Engineer: The target is the (R)-stereoselective amidase RamA from Desulfobacteraceae: MKPVTLCLAIVTCLCNRFKDNLNACCDIISTAARKGADMVIFPEMTLTGYGTDHRFSKQVPPMDSQVIQTFARLSDQLNLAILIGLAETINERIYGSHLVFIPHTPYGKYQKLHIAPNEQGIFTPGTRIPVFAHGGVKFGIQLCYDAHFPELSTAMALQGADLIVLPHASPRGNQQDKFTSWMRHLPARAFDNGVFVAAVNQTGDNGAGLEFPGLSVVIGPDGKLISRSLPKNNHLHVVTLDPKQLAHVRSHRMRYFLPHRRKDLFPIIG

The starting design is a nanobody: QVQLQESGGGLVQAGGSLRLSCAASGSSEKFILMGWYRQAPGKQREFVAISIGGDDFDAGSVKGRFTISRDNAKNTVYLQMNSLEPEDTAVYYCNVMTPLSDYWGQGTQVTVSA

How does it sit?

Analyst: Against a helical surface. Numbering each chain sequentially, without an antibody scheme, binder Ile32, Ile52, Phe57, Met97 and Pro99 cover a largely nonpolar patch of target Leu22, Cys26, Thr70, Leu74 and Leu78. Binder Lys30 and Asp102 form salt bridges with target Asp27 and Arg73, respectively. All structures and binding effects here are computed predictions, not laboratory measurements.

Engineer: The first round changes binder Asp55 to Leu, Phe57 to Pro and Pro99 to Leu. Asp55 touches target Arg34, Phe57 target Leu78, and Pro99 target Leu22, Cys26 and Thr70. Is this predicted to improve binding, or is it a liability?

Analyst: It's a large predicted liability. No reliable pose emerges, and the blame can't be assigned to one substitution.

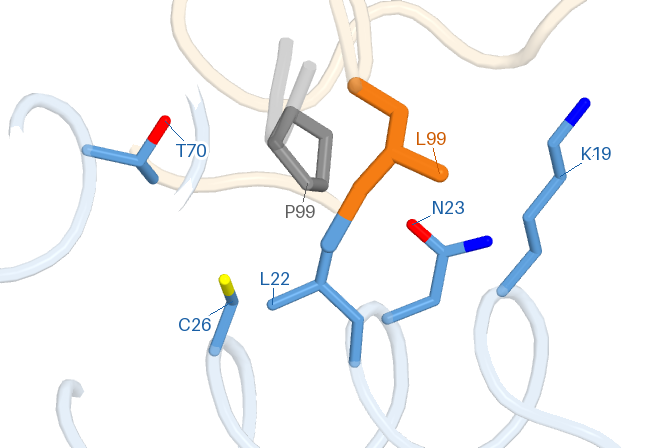
Pro99 to Leu, with the old side chain gray, the new one orange, and target residues including Leu22, Cys26 and Thr70 blue. Throughout, dashed lines are the polar contacts of just the one model drawn; the text follows the consensus of the predictions, so the two can differ.

Engineer: Binder Met97 rests against target Thr70 and Leu74. Quick check on Met97 to Val: predicted gain, loss, or wash?

Analyst: A large loss, with no dependable placement. The shorter side chain may leave a gap that its present neighbours can't fill.

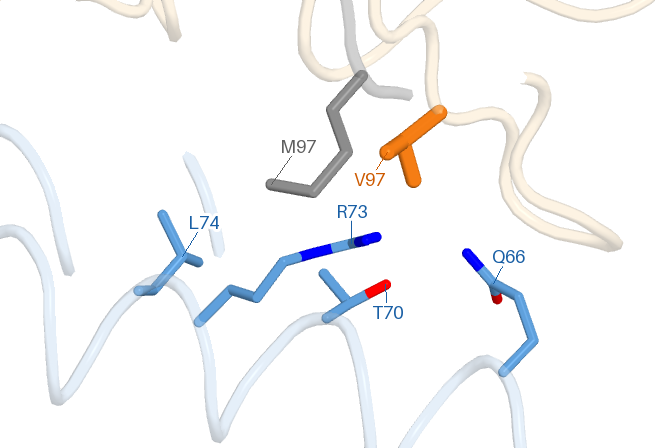
Met97 to Val, near target Thr70, Arg73 and Leu74.

Engineer: Binder Pro99 meets target Leu22 and Cys26, and its backbone hydrogen-bonds to target Thr70. Is Pro99 to Tyr predicted to bind better, worse, or the same?

Analyst: Worse. Tyrosine reaches target Phe18, Lys19 and Leu22, but binder Leu33 and Tyr37 lose target Arg73, and binder Ile52 loses target Leu78. New hydrogen bonds to target Ser30 apparently don't compensate.

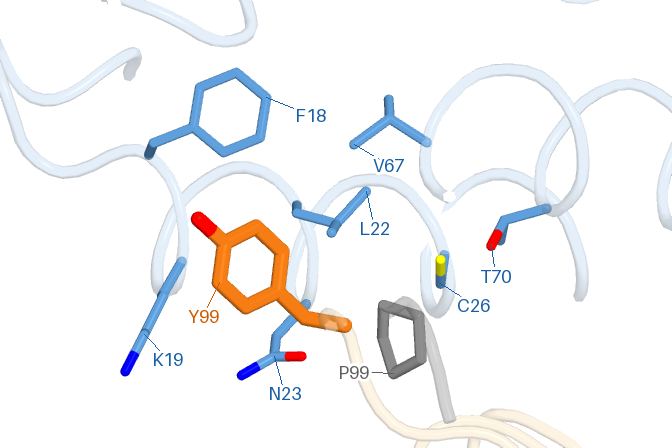
Pro99 to Tyr, near target Phe18, Lys19 and Leu22.

Engineer: Still on the starting design, take Leu33 to Phe, Met97 to Val and Ser101 to Gly. Leu33 touches target Arg73, Met97 target Thr70 and Leu74, and Ser101 grazes target Gln66. Say whether this raises predicted binding.

Analyst: It does, and this becomes the current lead. Phe33 covers target Cys26, Ser30 and Leu74, Val97 meets target Thr70, Arg73 and Leu74, and Gly101 skims target Thr70. Since Val97 alone does badly, its companions must matter. Perhaps the larger ring supplies packing that valine can't.

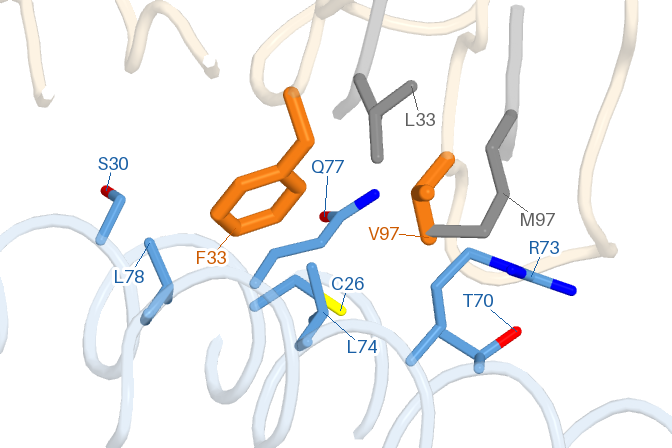
Met97 to Val and Leu33 to Phe, near target Cys26, Ser30, Thr70, Arg73 and Leu74.

Engineer: Binder Pro99 now lies against target Leu22, Asn23 and Cys26. Does Pro99 to Arg improve modelled binding, or is it a liability?

Analyst: It's a severe liability, leaving the pose uncertain. A long, charged side chain probably can't replace proline's compact packing and backbone restraint.

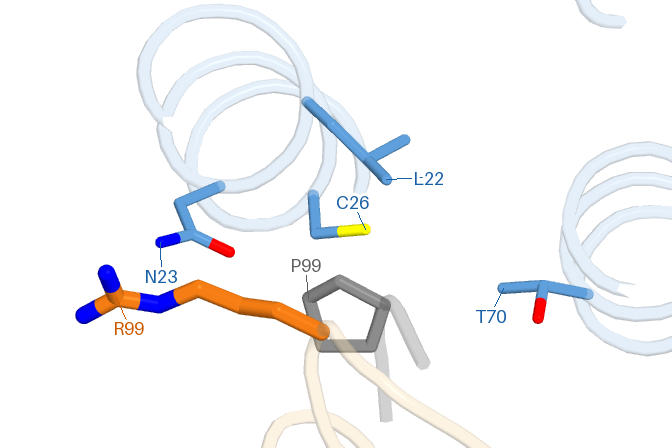
Pro99 to Arg, laid onto the earlier design's pose, near target Leu22, Asn23 and Cys26.

Engineer: Next come Ile32 to Leu, Phe33 to Met and Pro99 to Ile. Ile32 touches target Asp27, Phe33 target Cys26, Ser30 and Leu74, and Pro99 the same patch as before. Predicted gain, loss, or wash?

Analyst: A heavy loss, without a credible pose. All the replacements are nonpolar, so hydrophobicity alone seems insufficient, though no single culprit is isolated.

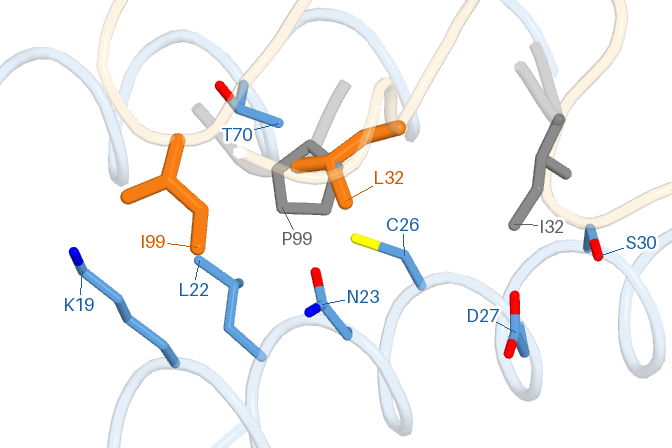
Pro99 to Ile and Ile32 to Leu, near target Leu22, Cys26 and Asp27.

Engineer: Phe33 to Tyr alters the binder ring lying on target Cys26, Ser30 and Leu74. Is predicted binding better, worse, or the same as the current lead's?

Analyst: Far worse, and the binder can't be placed with confidence. The added hydroxyl may be costly to bury in this mostly nonpolar spot.

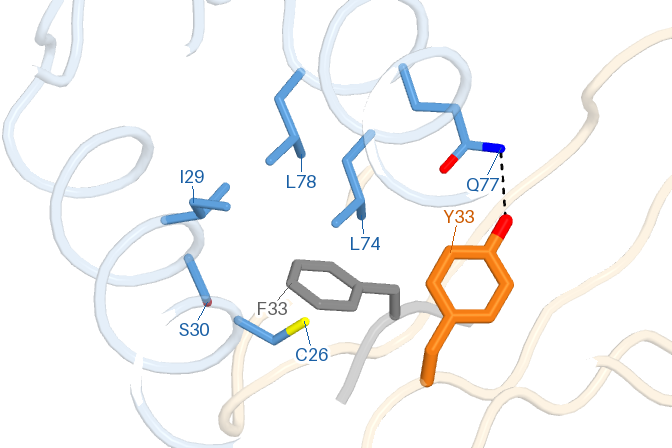
Phe33 to Tyr, near target Cys26, Ile29, Ser30 and Leu74.

Engineer: Binder Asp55 leans on target Arg34 and forms a salt bridge with it. Say whether Asp55 to Asn raises expected binding.

Analyst: It does, and it carries forward. Asn55 still touches target Arg34 but trades the salt bridge for a hydrogen bond to target Ser30. The pose shifts: binder Ile32 moves from target Asp27 to Leu22 and Cys26, binder Ile52 gains target Cys26, and binder Phe33 leaves target Cys26 and Ser30. The benefit may come from this repacking.

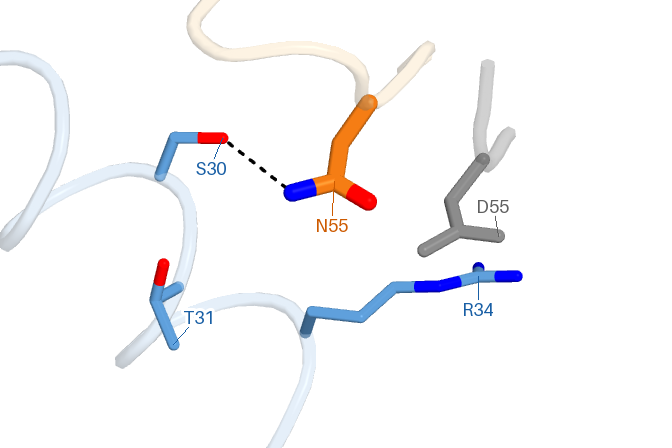
Asp55 to Asn, near target Ser30, Thr31 and Arg34.

Engineer: Binder Phe33 now sits on target Arg73 and Leu74. Does Phe33 to Trp improve predicted binding, or is it a liability?

Analyst: It improves it, and joins the current lead. Tryptophan keeps those contacts and adds target Thr70, probably because its broader ring spans more of the helix.

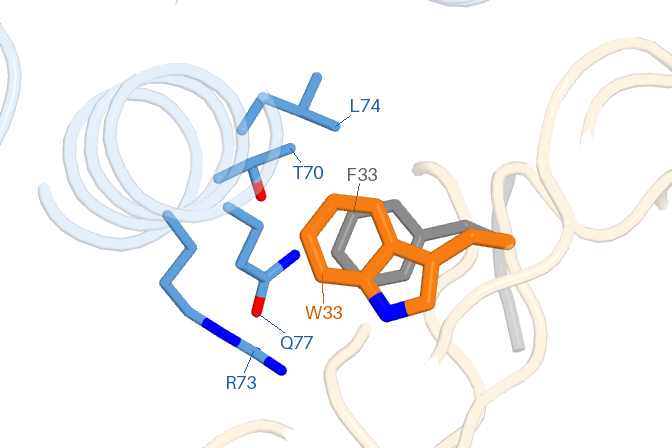
Phe33 to Trp, near target Thr70, Arg73 and Leu74.

Engineer: This round combines Lys30 to Arg, Ile32 to Leu and Leu100 to Ser. Lys30 now has no steady partner, Ile32 touches target Leu22 and Cys26, and Leu100 target Lys19. Computed gain, loss, or wash?

Analyst: Gain, and all are kept. Arg30 lies along target Asn23 and forms a salt bridge with target Asp27, Leu32 adds target Asn23, and Ser100 hydrogen-bonds to target Lys19. Binder Trp104 also reaches target Arg73. Better polar pairing at the patch's edge is plausible, but the credit can't be divided.

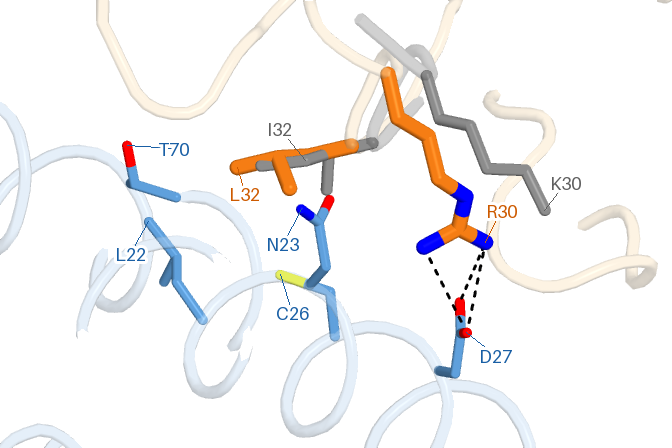
Ile32 to Leu and Lys30 to Arg, near target Leu22, Asn23, Cys26 and Asp27.

Engineer: Consider Glu29 to Tyr, Pro99 to His and Asp102 to Tyr. Glu29 forms a salt bridge with target Lys19, which Pro99 also touches, and Asp102 forms one with target Arg73. Is modelled binding better, worse, or the same?

Analyst: Much worse. Tyr29 and His99 touch target Lys19, and Tyr102 meets target Gln69, Thr70 and Arg73. However, the salt bridges vanish, as do hydrogen bonds from binder Tyr37 and Asn95 to target Arg73 and from binder Ser100 to target Lys19. Aromatic packing seems a poor exchange for that network.

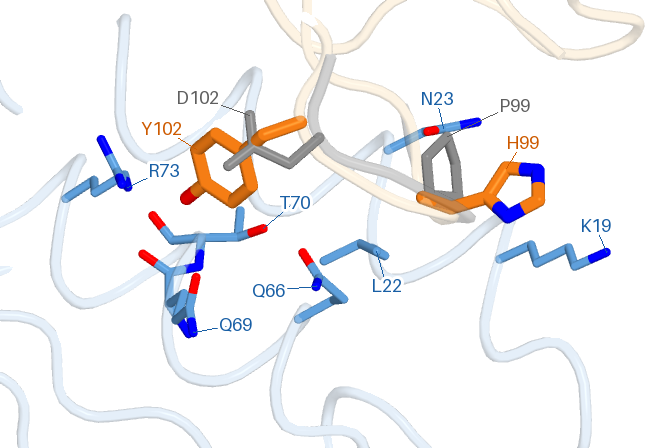
Asp102 to Tyr and Pro99 to His, near target Lys19, Gln69, Thr70 and Arg73.

Engineer: Binder Phe57 covers target Ser30, Ala33 and Leu78. Say whether Phe57 to Val raises predicted binding.

Analyst: It doesn't; it lowers it sharply. Valine retains only target Leu78, and is probably too short to bridge the helices.

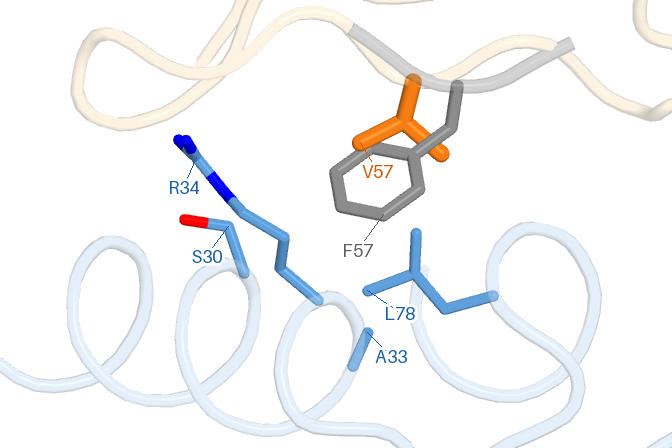
Phe57 to Val, near target Ser30, Ala33 and Leu78.

Engineer: Binder Gly101 only brushes target Gln66. Does Gly101 to Pro improve computed binding, or is it a liability?

Analyst: It's a major liability, with no trustworthy pose. Contacts don't explain this, but proline may forbid a backbone shape the loop needs.

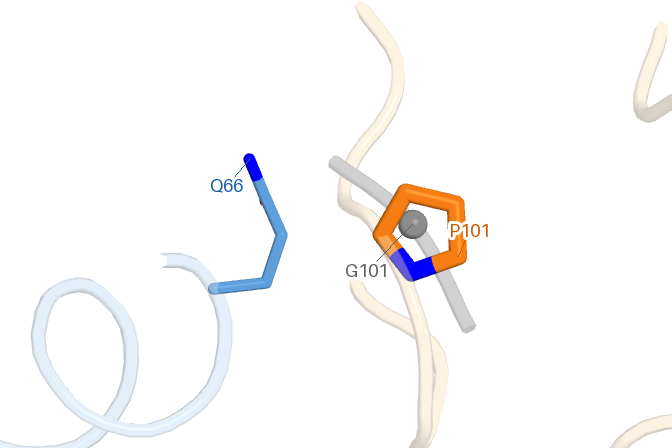
Gly101 to Pro, near target Gln66.

Engineer: Binder Asn55 hydrogen-bonds to target Ser30 and touches target Arg34. Quick check on the reversal, Asn55 to Asp: predicted gain, loss, or wash?

Analyst: Loss. Aspartate keeps those contacts and regains the salt bridge, while binder Trp104 loses target Arg73. The local contacts don't account for it, though stripping water from a charged group may cost more than the bridge returns.

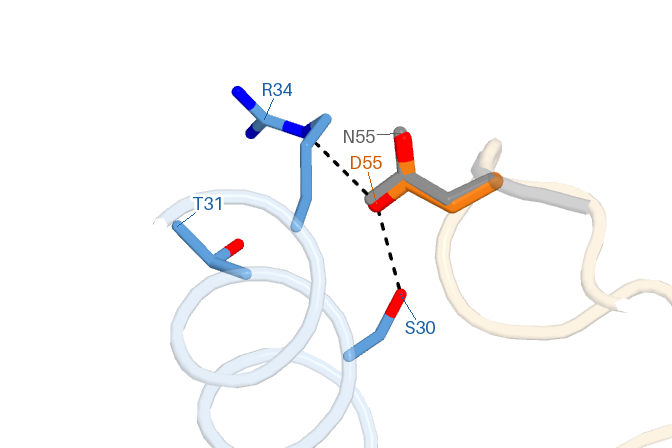
Asn55 to Asp, near target Ser30, Thr31 and Arg34.

Engineer: Take Ile50 to Ser, Asp56 to Glu and Asp102 to Phe. Ile50 grazes target Leu74, Gln77 and Leu78, Asp56 skims target Arg34, and Asp102 pairs with target Arg73. Is expected binding better, worse, or the same?

Analyst: Far worse, with no convincing pose. Losing the salt bridge may contribute, but this round doesn't isolate it.

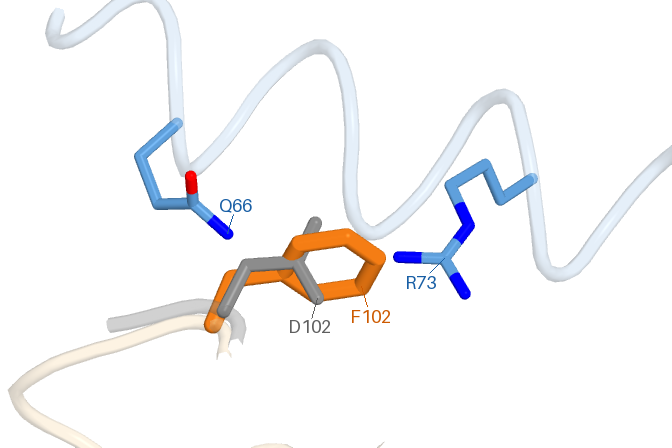
Asp102 to Phe, laid onto the earlier design's pose, near target Gln66 and Arg73.

Engineer: Asp102 to Gln changes only that binder partner of target Arg73. Say whether it raises modelled binding.

Analyst: It doesn't; it lowers it greatly. Glutamine hydrogen-bonds to target Arg73 and touches target Gln66, which also gains a hydrogen bond from the backbone of binder Gly101. That suggests the negative charge itself matters here.

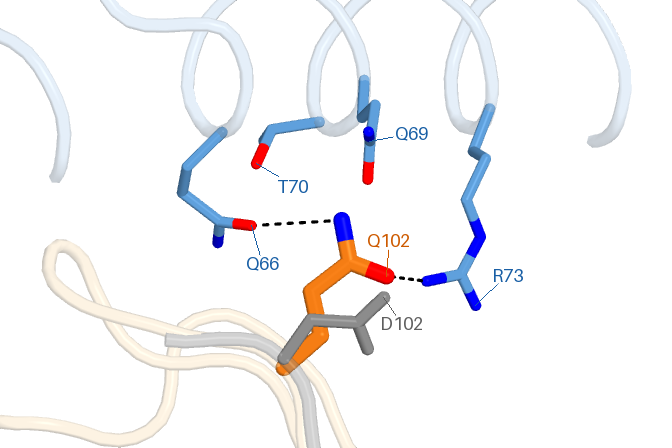
Asp102 to Gln, near target Gln66 and Arg73.

Engineer: Which design is best overall?

Analyst: The lead from round ten, with a confident modelled interface and far better predicted binding than the start. It carries Lys30 to Arg, Ile32 to Leu, Leu33 to Trp, Asp55 to Asn, Met97 to Val, Leu100 to Ser and Ser101 to Gly.

Its sequence is: QVQLQESGGGLVQAGGSLRLSCAASGSSERFLWMGWYRQAPGKQREFVAISIGGNDFDAGSVKGRFTISRDNAKNTVYLQMNSLEPEDTAVYYCNVVTPSGDYWGQGTQVTVSA

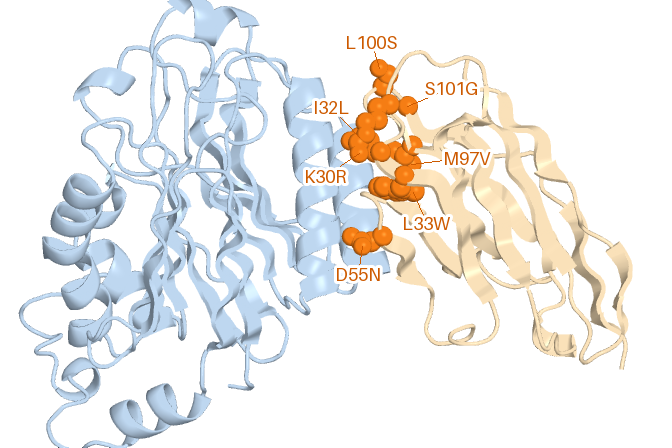
The whole final complex, with the target pale blue, the binder pale orange, and side chains that differ from the start as orange spheres.

Engineer: What does this target want from a binder?

Analyst: The predictions favor broad aromatic side chains in the centre: binder Trp33 over target Thr70, Arg73 and Leu74, and binder Phe57 across target Ser30, Ala33 and Leu78. Aliphatic binder Leu32 and Ile52 cover target Cys26.

Around that centre, they favor a negative charge at binder 102 facing target Arg73, supported by binder Tyr37 and Asn95, but neutral Asn at binder 55 beside target Arg34. Not every available salt bridge helps. Binder Glu29 and Ser100 pair with target Lys19, and binder Arg30 with target Asp27, though none is tested alone.

In the binder, the predictions argue against shrinking Phe57, neutralizing Asp102 or putting proline at 101, and against Tyr33, at least in the earlier pose. They also favor keeping Pro99, since every variant that replaces it fares worse.